Client: The target is an ADP-ribosylglycohydrolase family protein from Paenibacillus alginolyticus, possibly a single domain: MAWREASNSHVKNGIYGEMCVSAMMAAAAVTADIETIVIAGLTEIPEKSRLAEDIYRIIAWKKETISWEDAIDRIHQQYDEESPLHWCHTNANAMIVALGFLFEINP

The starting nanobody, numbered sequentially along its chain, is: QVQLQESGGGLVAAGGSLRLSCAASGNSIRLYDLGWYRQAPGKERELVASILFTGSAKYADSVKGRFTISRDNAKNTVYLAMASLKPEDTAVYYCAAENMLNIGYPLDTEEAYDYWGQGTQVTVSS

Structure prediction before any mutation:
Amino acid sequence: MAWREASNSHVKNGIYGEMCVSAMMAAAAVTADIETIVIAGLTEIPEKSRLAEDIYRIIAWKKETISWEDAIDRIHQQYDEESPLHWCHTNANAMIVALGFLFEINP
Amino acid sequence: QVQLQESGGGLVAAGGSLRLSCAASGNSIRLYDLGWYRQAPGKERELVASILFTGSAKYADSVKGRFTISRDNAKNTVYLAMASLKPEDTAVYYCAAENMLNIGYPLDTEEAYDYWGQGTQVTVSS
């Protein structure tokens, strides 16, 4: 019961992270509008999902004028608290991509 | 779209307290950043306090320790609790809101907010 359900949940979470990143990268190929790019990624994932809330937090950090270095450190701290699970890494990759667009740094 | 309506203003003696409310309608404020601005006669409108959709709050130096901004997403309302009021707090107070996805402006600028209430007068007598 628990192993099979955990494996299915793990795969589904990883798919959402990859869909989010793919949508942002596809939007970035045709527009430089950062808001449009990040929204494209958000439309691929559930609004109340953990991943959506993580991306919302990066947007808040941009609005709070947190440096990109500090934002990276915060993402790494979250990784360290959750790092035993593979799907946490795909969420963090999506967070890092969103951070790159929002803070206008090249990935 | 969100519509905002302030209430709770009035006349209060120096040292007194008031609580302003800003009721939102037309959309949930869950994913909105909110702020309170004020404009005294002959002065520019200034930020008093802001609160992100996350609940993170910021305050103007002139009101720190005396004012508290809070939000209640279930009631679709944002509040400004004002204590230790001074005559220089006399102003029209405005509620403002913007979708958290709008990243074009810093939240301490008026341009960050597209939606504004009509204002409520606060008068602090000496």

Where does it sit?

Consultant: On a mostly helical surface. CDR3 meets the target's hydrophobic Ile34, Tyr56, Ile59 and Leu102 and hydrogen-bonds to its Lys63. CDR2 covers target Tyr56, Ala60 and Glu64, while CDR1 forms salt bridges to Glu53 and Lys63. All structures and effects on binding here are a model's predictions, not measurements. Each design is compared with the template, the best so far.

Client: What about D33E, F53V and L101V? Binder Asp33 pairs with target Lys63, Phe53 rests on Tyr56 and Ala60, and Leu101 grazes Glu35, Leu42, Ile59 and Lys63.

Consultant: The design scores far below the template and has no reliable pose. Both valines remove hydrophobic surface, a possible cause.

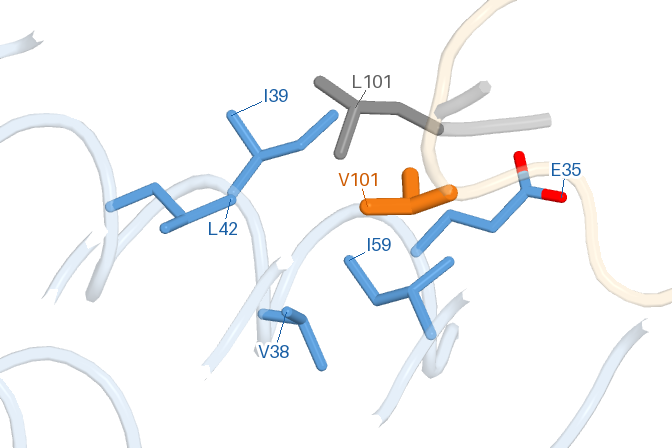
L101V near Glu35, Leu42 and Ile59, with the old side chain gray, the new orange and target residues blue. Dashes in these pictures mark polar contacts in a single prediction; a bond that most other predictions lack is treated as absent in the text.

Client: And D33M with L107F? Binder Asp33 has that salt bridge, while Leu107 in CDR3 makes no lasting contact.

Consultant: The pair is computed to be unfavorable, and its placement is uncertain. Methionine cannot pair with the target's lysine, which may contribute.

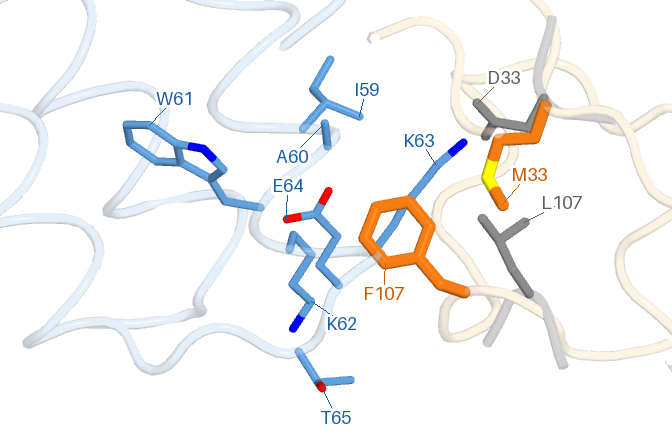
L107F and D33M overlaid on the template's pose near target Lys63 and Glu64.

Client: How do E98T and L101I fare in CDR3? Binder Glu98 has no steady partner, and Leu101 makes only those light contacts.

Consultant: This design is superior by the score and becomes the template. Thr98 also lacks a steady partner, but Ile101 packs against target Ile39 and Ile59. Closer hydrophobic packing may help, though removing the charge at 98 could too.

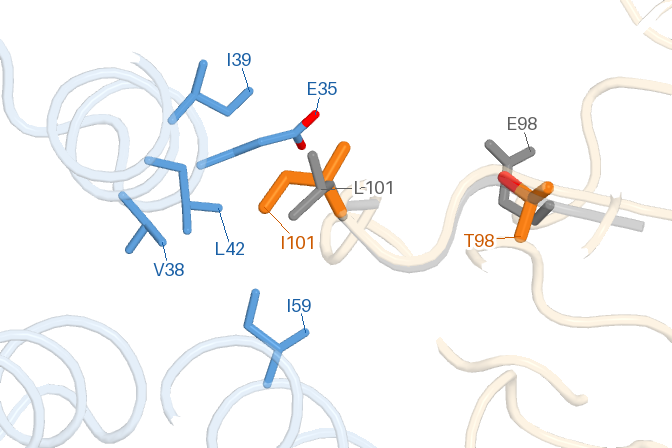
L101I and E98T, with target Ile39 and Ile59.

Client: What of M100W and I103E? Binder Met100 lies on target Tyr56 and Ile59 and has a backbone hydrogen bond with Lys63. Ile103 lies against Ile34 and Glu35.

Consultant: They score far below the template, with no dependable pose. Glutamate probably suits neither an oily neighbor nor an acidic one, and tryptophan may be too bulky.

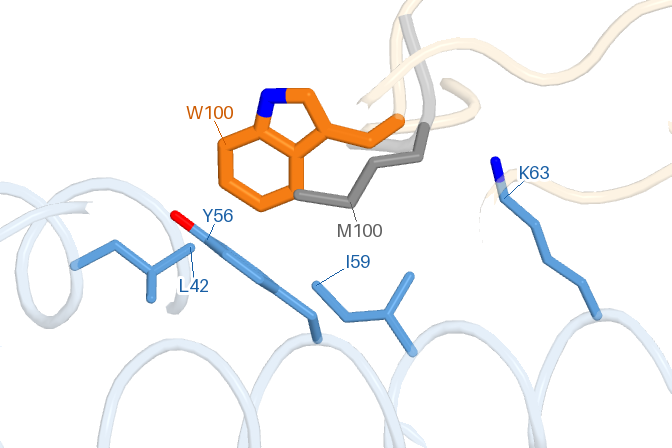
M100W overlaid on the template's pose near target Tyr56 and Ile59.

Client: And M100Y with L107I? Binder Met100 has those same contacts, and Leu107 now brushes target Lys63.

Consultant: The design scores above the template and replaces it. Tyr100 keeps methionine's contacts and adds target Leu42. Ile107 packs on Lys63 and bonds to it backbone to backbone. Nearby, binder Asn99 gains a backbone hydrogen bond with Lys63, Ile101 reaches Glu35, and Ile103 reaches Lys62. A better-seated CDR3 seems to outweigh losses in CDR1, where Arg30 leaves target Glu53 and Leu31 stops packing on Glu47 and Tyr56.

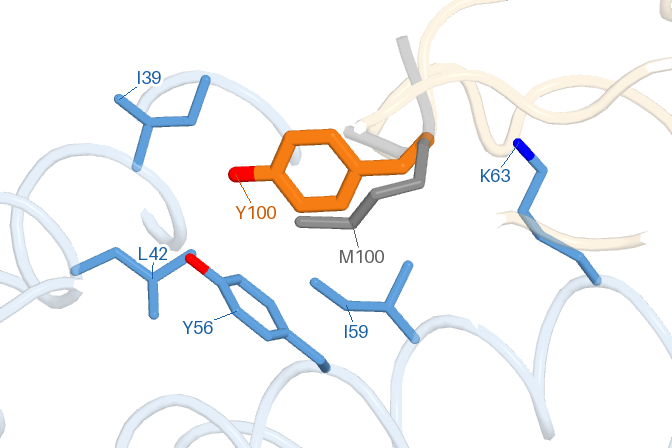
M100Y among target Leu42, Tyr56 and Ile59.

Client: What do F53L and I103L do? Binder Phe53 rests on target Tyr56. Ile103 packs against the target's Ile34, Lys62, Lys63 and Leu102, with a backbone hydrogen bond to Glu35.

Consultant: They are computed to be strongly unfavorable. The pose shifts: Leu53 stays on Tyr56, but Leu103 has no stable contact and Ile101 loses target Val38. Isoleucine's branching next to the backbone may matter at 103.

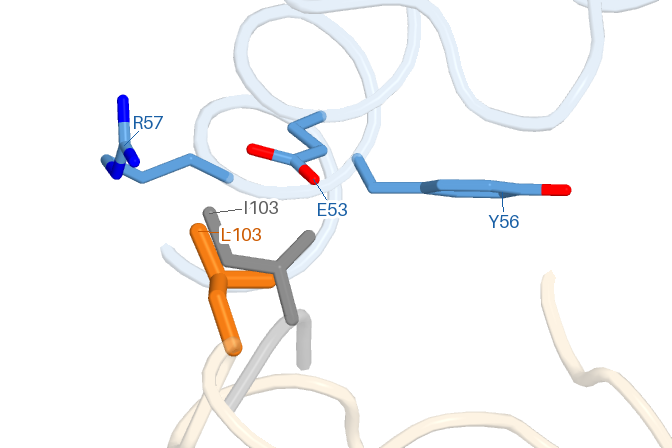
I103L, with the template overlaid on the new pose and target Glu53, Tyr56 and Arg57 drawn.

Client: How about F53W and I101E? Binder Phe53 contacts target Tyr56, and Ile101 nestles among Glu35, Val38, Ile39 and Ile59.

Consultant: That design is far inferior by the score, and no credible pose emerges. Burying a carboxylate among hydrophobic side chains, beside another acid, is probably costly.

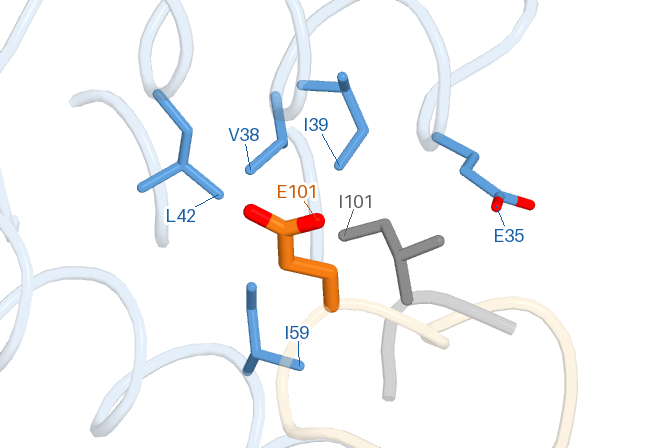
I101E among target Glu35, Val38, Ile39 and Ile59.

Client: And F53L with K58H, both in CDR2? Binder Phe53 sits on target Tyr56, while Lys58 skims Glu64.

Consultant: It scores far below the template. The nanobody docks differently, with Leu53 on target Ile39 and Tyr56, and His58 hydrogen-bonded to Glu47. These contacts belong to another arrangement and do not explain the drop.

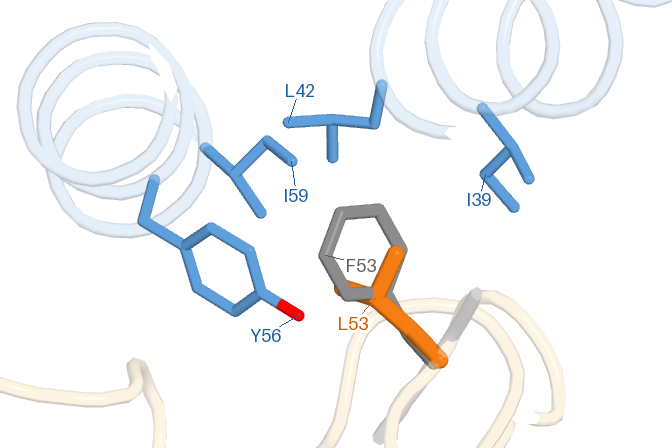
F53L near target Ile39 and Tyr56, with the template overlaid on the new pose.

Client: What about L31K, T98W and I101F? Binder Leu31 grazes target Glu47, Thr98 grazes Lys63, and Ile101 fills the patch around Val38, Ile39 and Ile59.

Consultant: The combination is computed to be very unfavorable, leaving the pose unresolved. Two large rings may crowd CDR3, but no single substitution can be blamed.

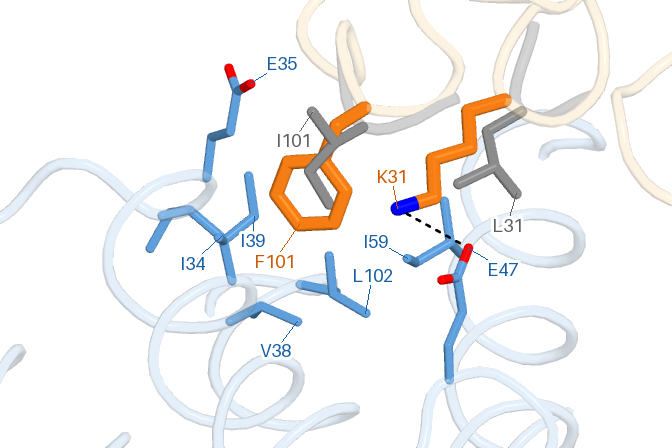
I101F and L31K, with target Val38, Ile39, Glu47 and Ile59.

Client: And Y100F with I101L? Binder Tyr100 covers target Leu42, Tyr56 and Ile59 and bonds to Lys63, while Ile101 occupies the adjoining patch.

Consultant: By the score, it is far inferior. Phe100 keeps tyrosine's contacts, Leu101 keeps all but target Val38, and binder Asp33 gains packing on Lys63. Such small contact changes hardly account for the result.

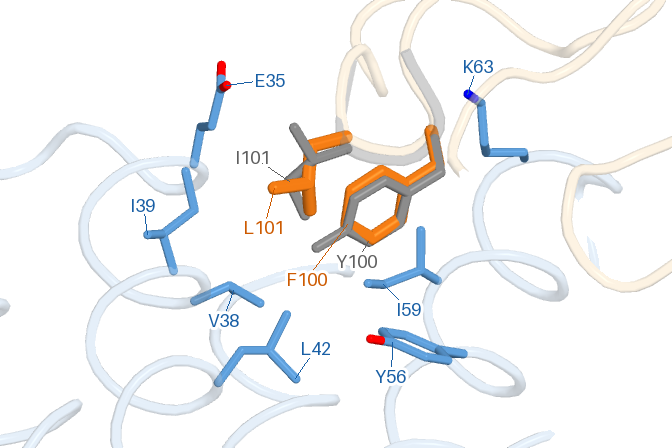
I101L and Y100F near target Val38, Tyr56 and Ile59.

Client: What happens with L52Y and N102F? Binder Leu52 packs on target Ala60 and Glu64, and binder Asn102 has a backbone hydrogen bond with Lys63.

Consultant: The design scores far below the template and cannot be placed reliably. Either ring might be too large to sit so close to the helix.

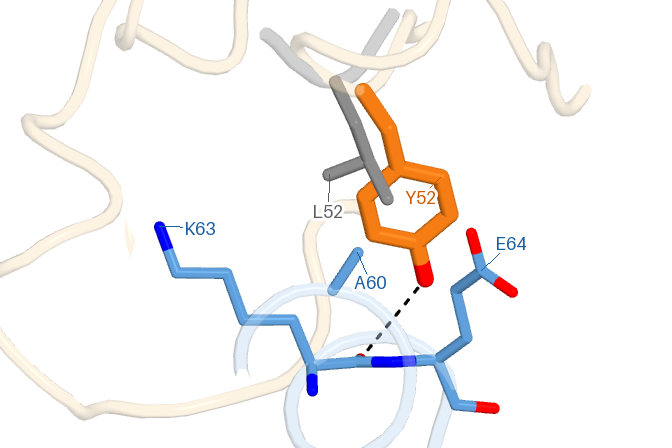
L52Y beside target Ala60 and Glu64.

Client: And N99G with I101V? Binder Asn99 also has a backbone bond with target Lys63, and Ile101 sits against Val38, Ile39 and Ile59.

Consultant: They are computed to be highly unfavorable, with no trustworthy pose. Glycine may loosen the loop, while valine fills less of the patch.

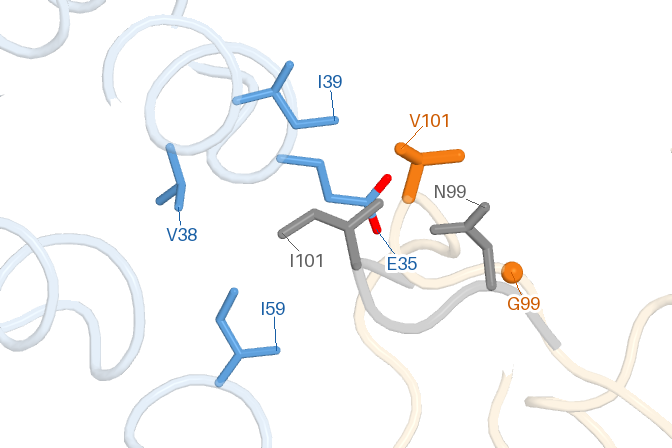
I101V and N99G overlaid on the template's pose near target Val38, Ile39 and Ile59.

Client: What of N99W and N102Q, replacing both binder asparagines that bond to target Lys63?

Consultant: This design is far inferior by the score. Gln102 keeps its bond, but Trp99 only brushes Lys63, and binder Ile103 stops packing there. A looser hold on that lysine is a plausible reason.

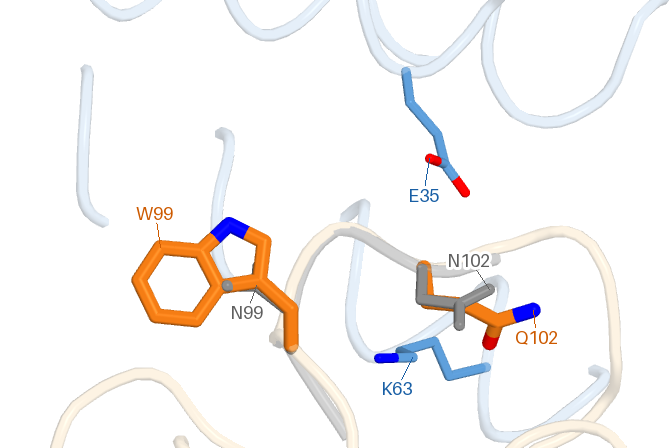
N99W and N102Q, with target Glu35 and Lys63.

Client: How about F53N, I103Y and G104Y? Binder Phe53 rests on target Tyr56, Ile103 spans Ile34, Glu35, Lys62, Lys63 and Leu102, and Gly104 grazes Glu35.

Consultant: Together they score far below the template. Asn53 hardly reaches Tyr56, Tyr103 loses the Lys63 packing and the Glu35 bond, and Tyr104 finds no steady partner. The added bulk apparently does not replace the lost contacts.

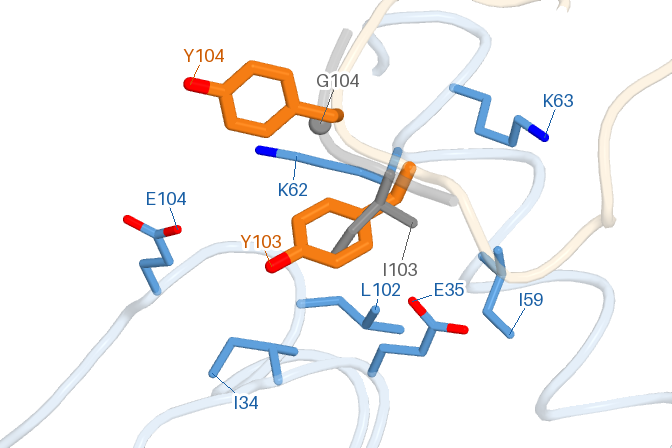
I103Y and G104Y near target Ile34, Lys62 and Leu102.

Client: And R30L, K58R and I107Y? Binder Arg30 now forms a salt bridge with target Glu47, Lys58 skims Glu64, and Ile107 packs on and bonds to Lys63.

Consultant: The design is computed to be strongly unfavorable, and its pose is uncertain. Leucine cannot form the salt bridge, and tyrosine may disturb the backbone pairing.

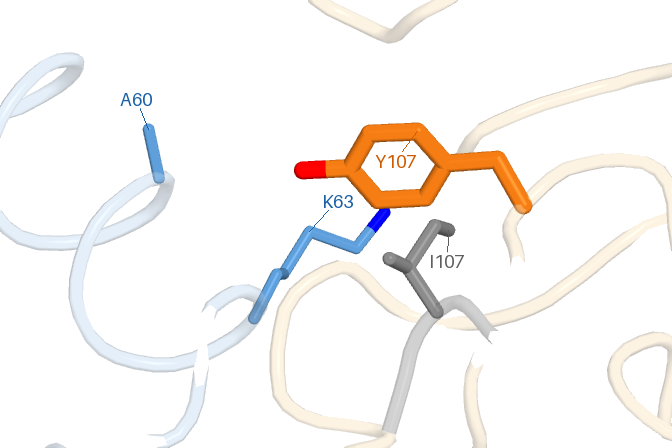
I107Y near target Ala60 and Lys63.

Client: What about D33Y and N102D? Both binder residues engage target Lys63, Asp33 by charge and Asn102 through a backbone bond.

Consultant: It is far inferior by the score, without a convincing pose. An acid at 102 does not seem to compensate for removing the one at 33, and may itself be harmful.

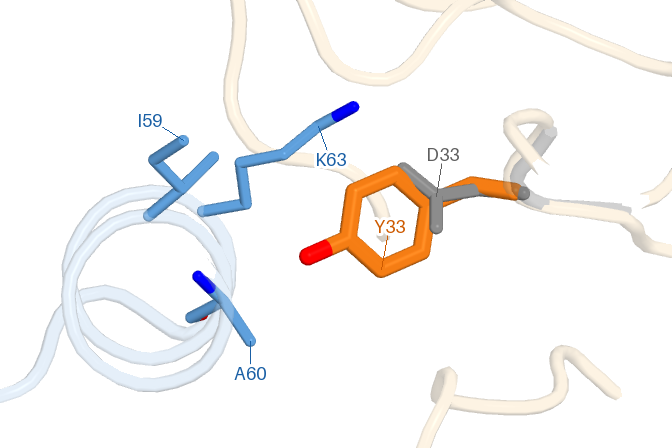
D33Y overlaid on the template's pose near target Ala60 and Lys63.

Client: And F53K, T54V and I101L? Binder Phe53 lies on target Tyr56, Thr54 grazes Tyr56 and Ala60, and Ile101 contacts Glu35, Val38, Ile39 and Ile59.

Consultant: This design scores above the template and takes its place. Lys53 still packs on Tyr56, presumably through its long hydrocarbon stem. Val54 packs on Tyr56 and Arg57, and Leu101 keeps all of isoleucine's partners. The extra CDR2 packing may help, though no substitution is isolated. Leucine's success here suggests that the earlier Y100F and I101L pair may suffer from losing tyrosine's hydroxyl.

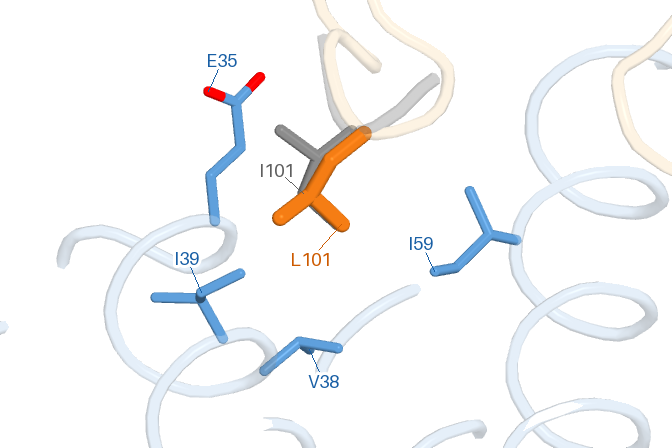
I101L among target Glu35, Val38, Ile39 and Ile59.

Client: What do N99E and N102Y do? Both binder asparagines still have backbone bonds with target Lys63.

Consultant: They are computed to be very unfavorable, and the pose is undetermined. Even backbone bonds depend on loop shape, which these asparagines may support.

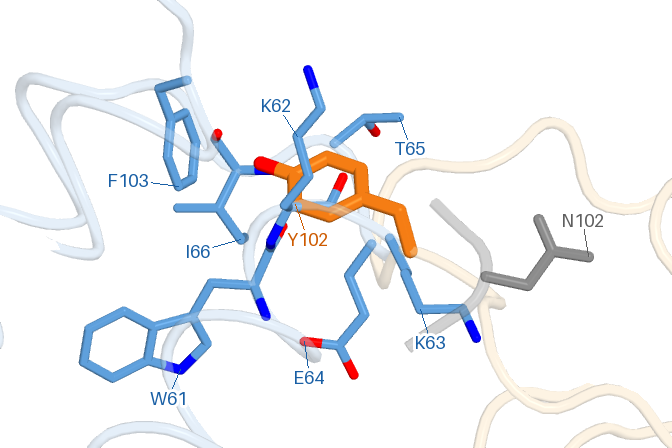
N102Y overlaid on the template's pose near target Lys62, Lys63 and Glu64.

Client: Which design is best overall?

Consultant: The one carrying F53K, T54V, E98T, M100Y and L107I, with position 101 back to leucine. It scores far above the start, with moderate confidence in its predicted interface: QVQLQESGGGLVAAGGSLRLSCAASGNSIRLYDLGWYRQAPGKERELVASILKVGSAKYADSVKGRFTISRDNAKNTVYLAMASLKPEDTAVYYCAATNYLNIGYPIDTEEAYDYWGQGTQVTVSS

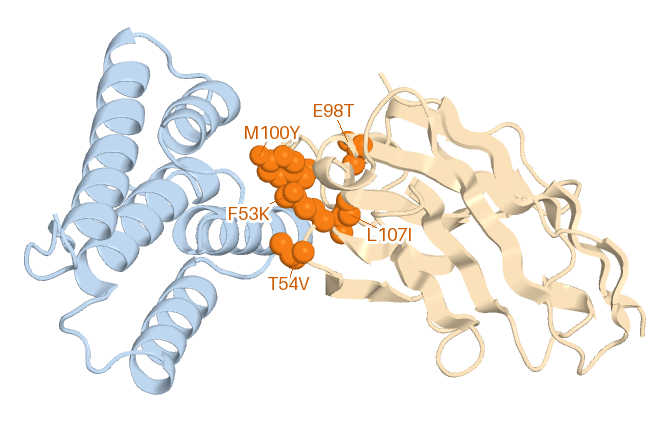
The final complex, with the target pale blue, the binder pale orange and side chains that differ from the start as orange spheres.

Client: What does this target want from a binder?

Consultant: The predictions favor a CDR3 that covers hydrophobic helix surface while holding target Lys63. That means tyrosine at binder position 100 against Tyr56 and Ile59, leucine or isoleucine at 101 against Val38, Ile39 and Ile59, and isoleucine at 103 against Ile34 and the target's Leu102. Binder Asn99, Tyr100, Asn102 and Ile107 make backbone bonds with Lys63, and Asp33 supplies a countercharge.

Around that core, they favor binder Leu52 on target Ala60 and Glu64, Lys53 and Val54 on Tyr56, Ser56 bonded to Glu64, and Arg30 paired with Glu47.

They disfavor acids at binder positions 101 and 103, valine or phenylalanine at 101, and replacing Asp33, Asn99, Asn102 or Ile103. Since every design combines substitutions, each of these preferences remains an inference.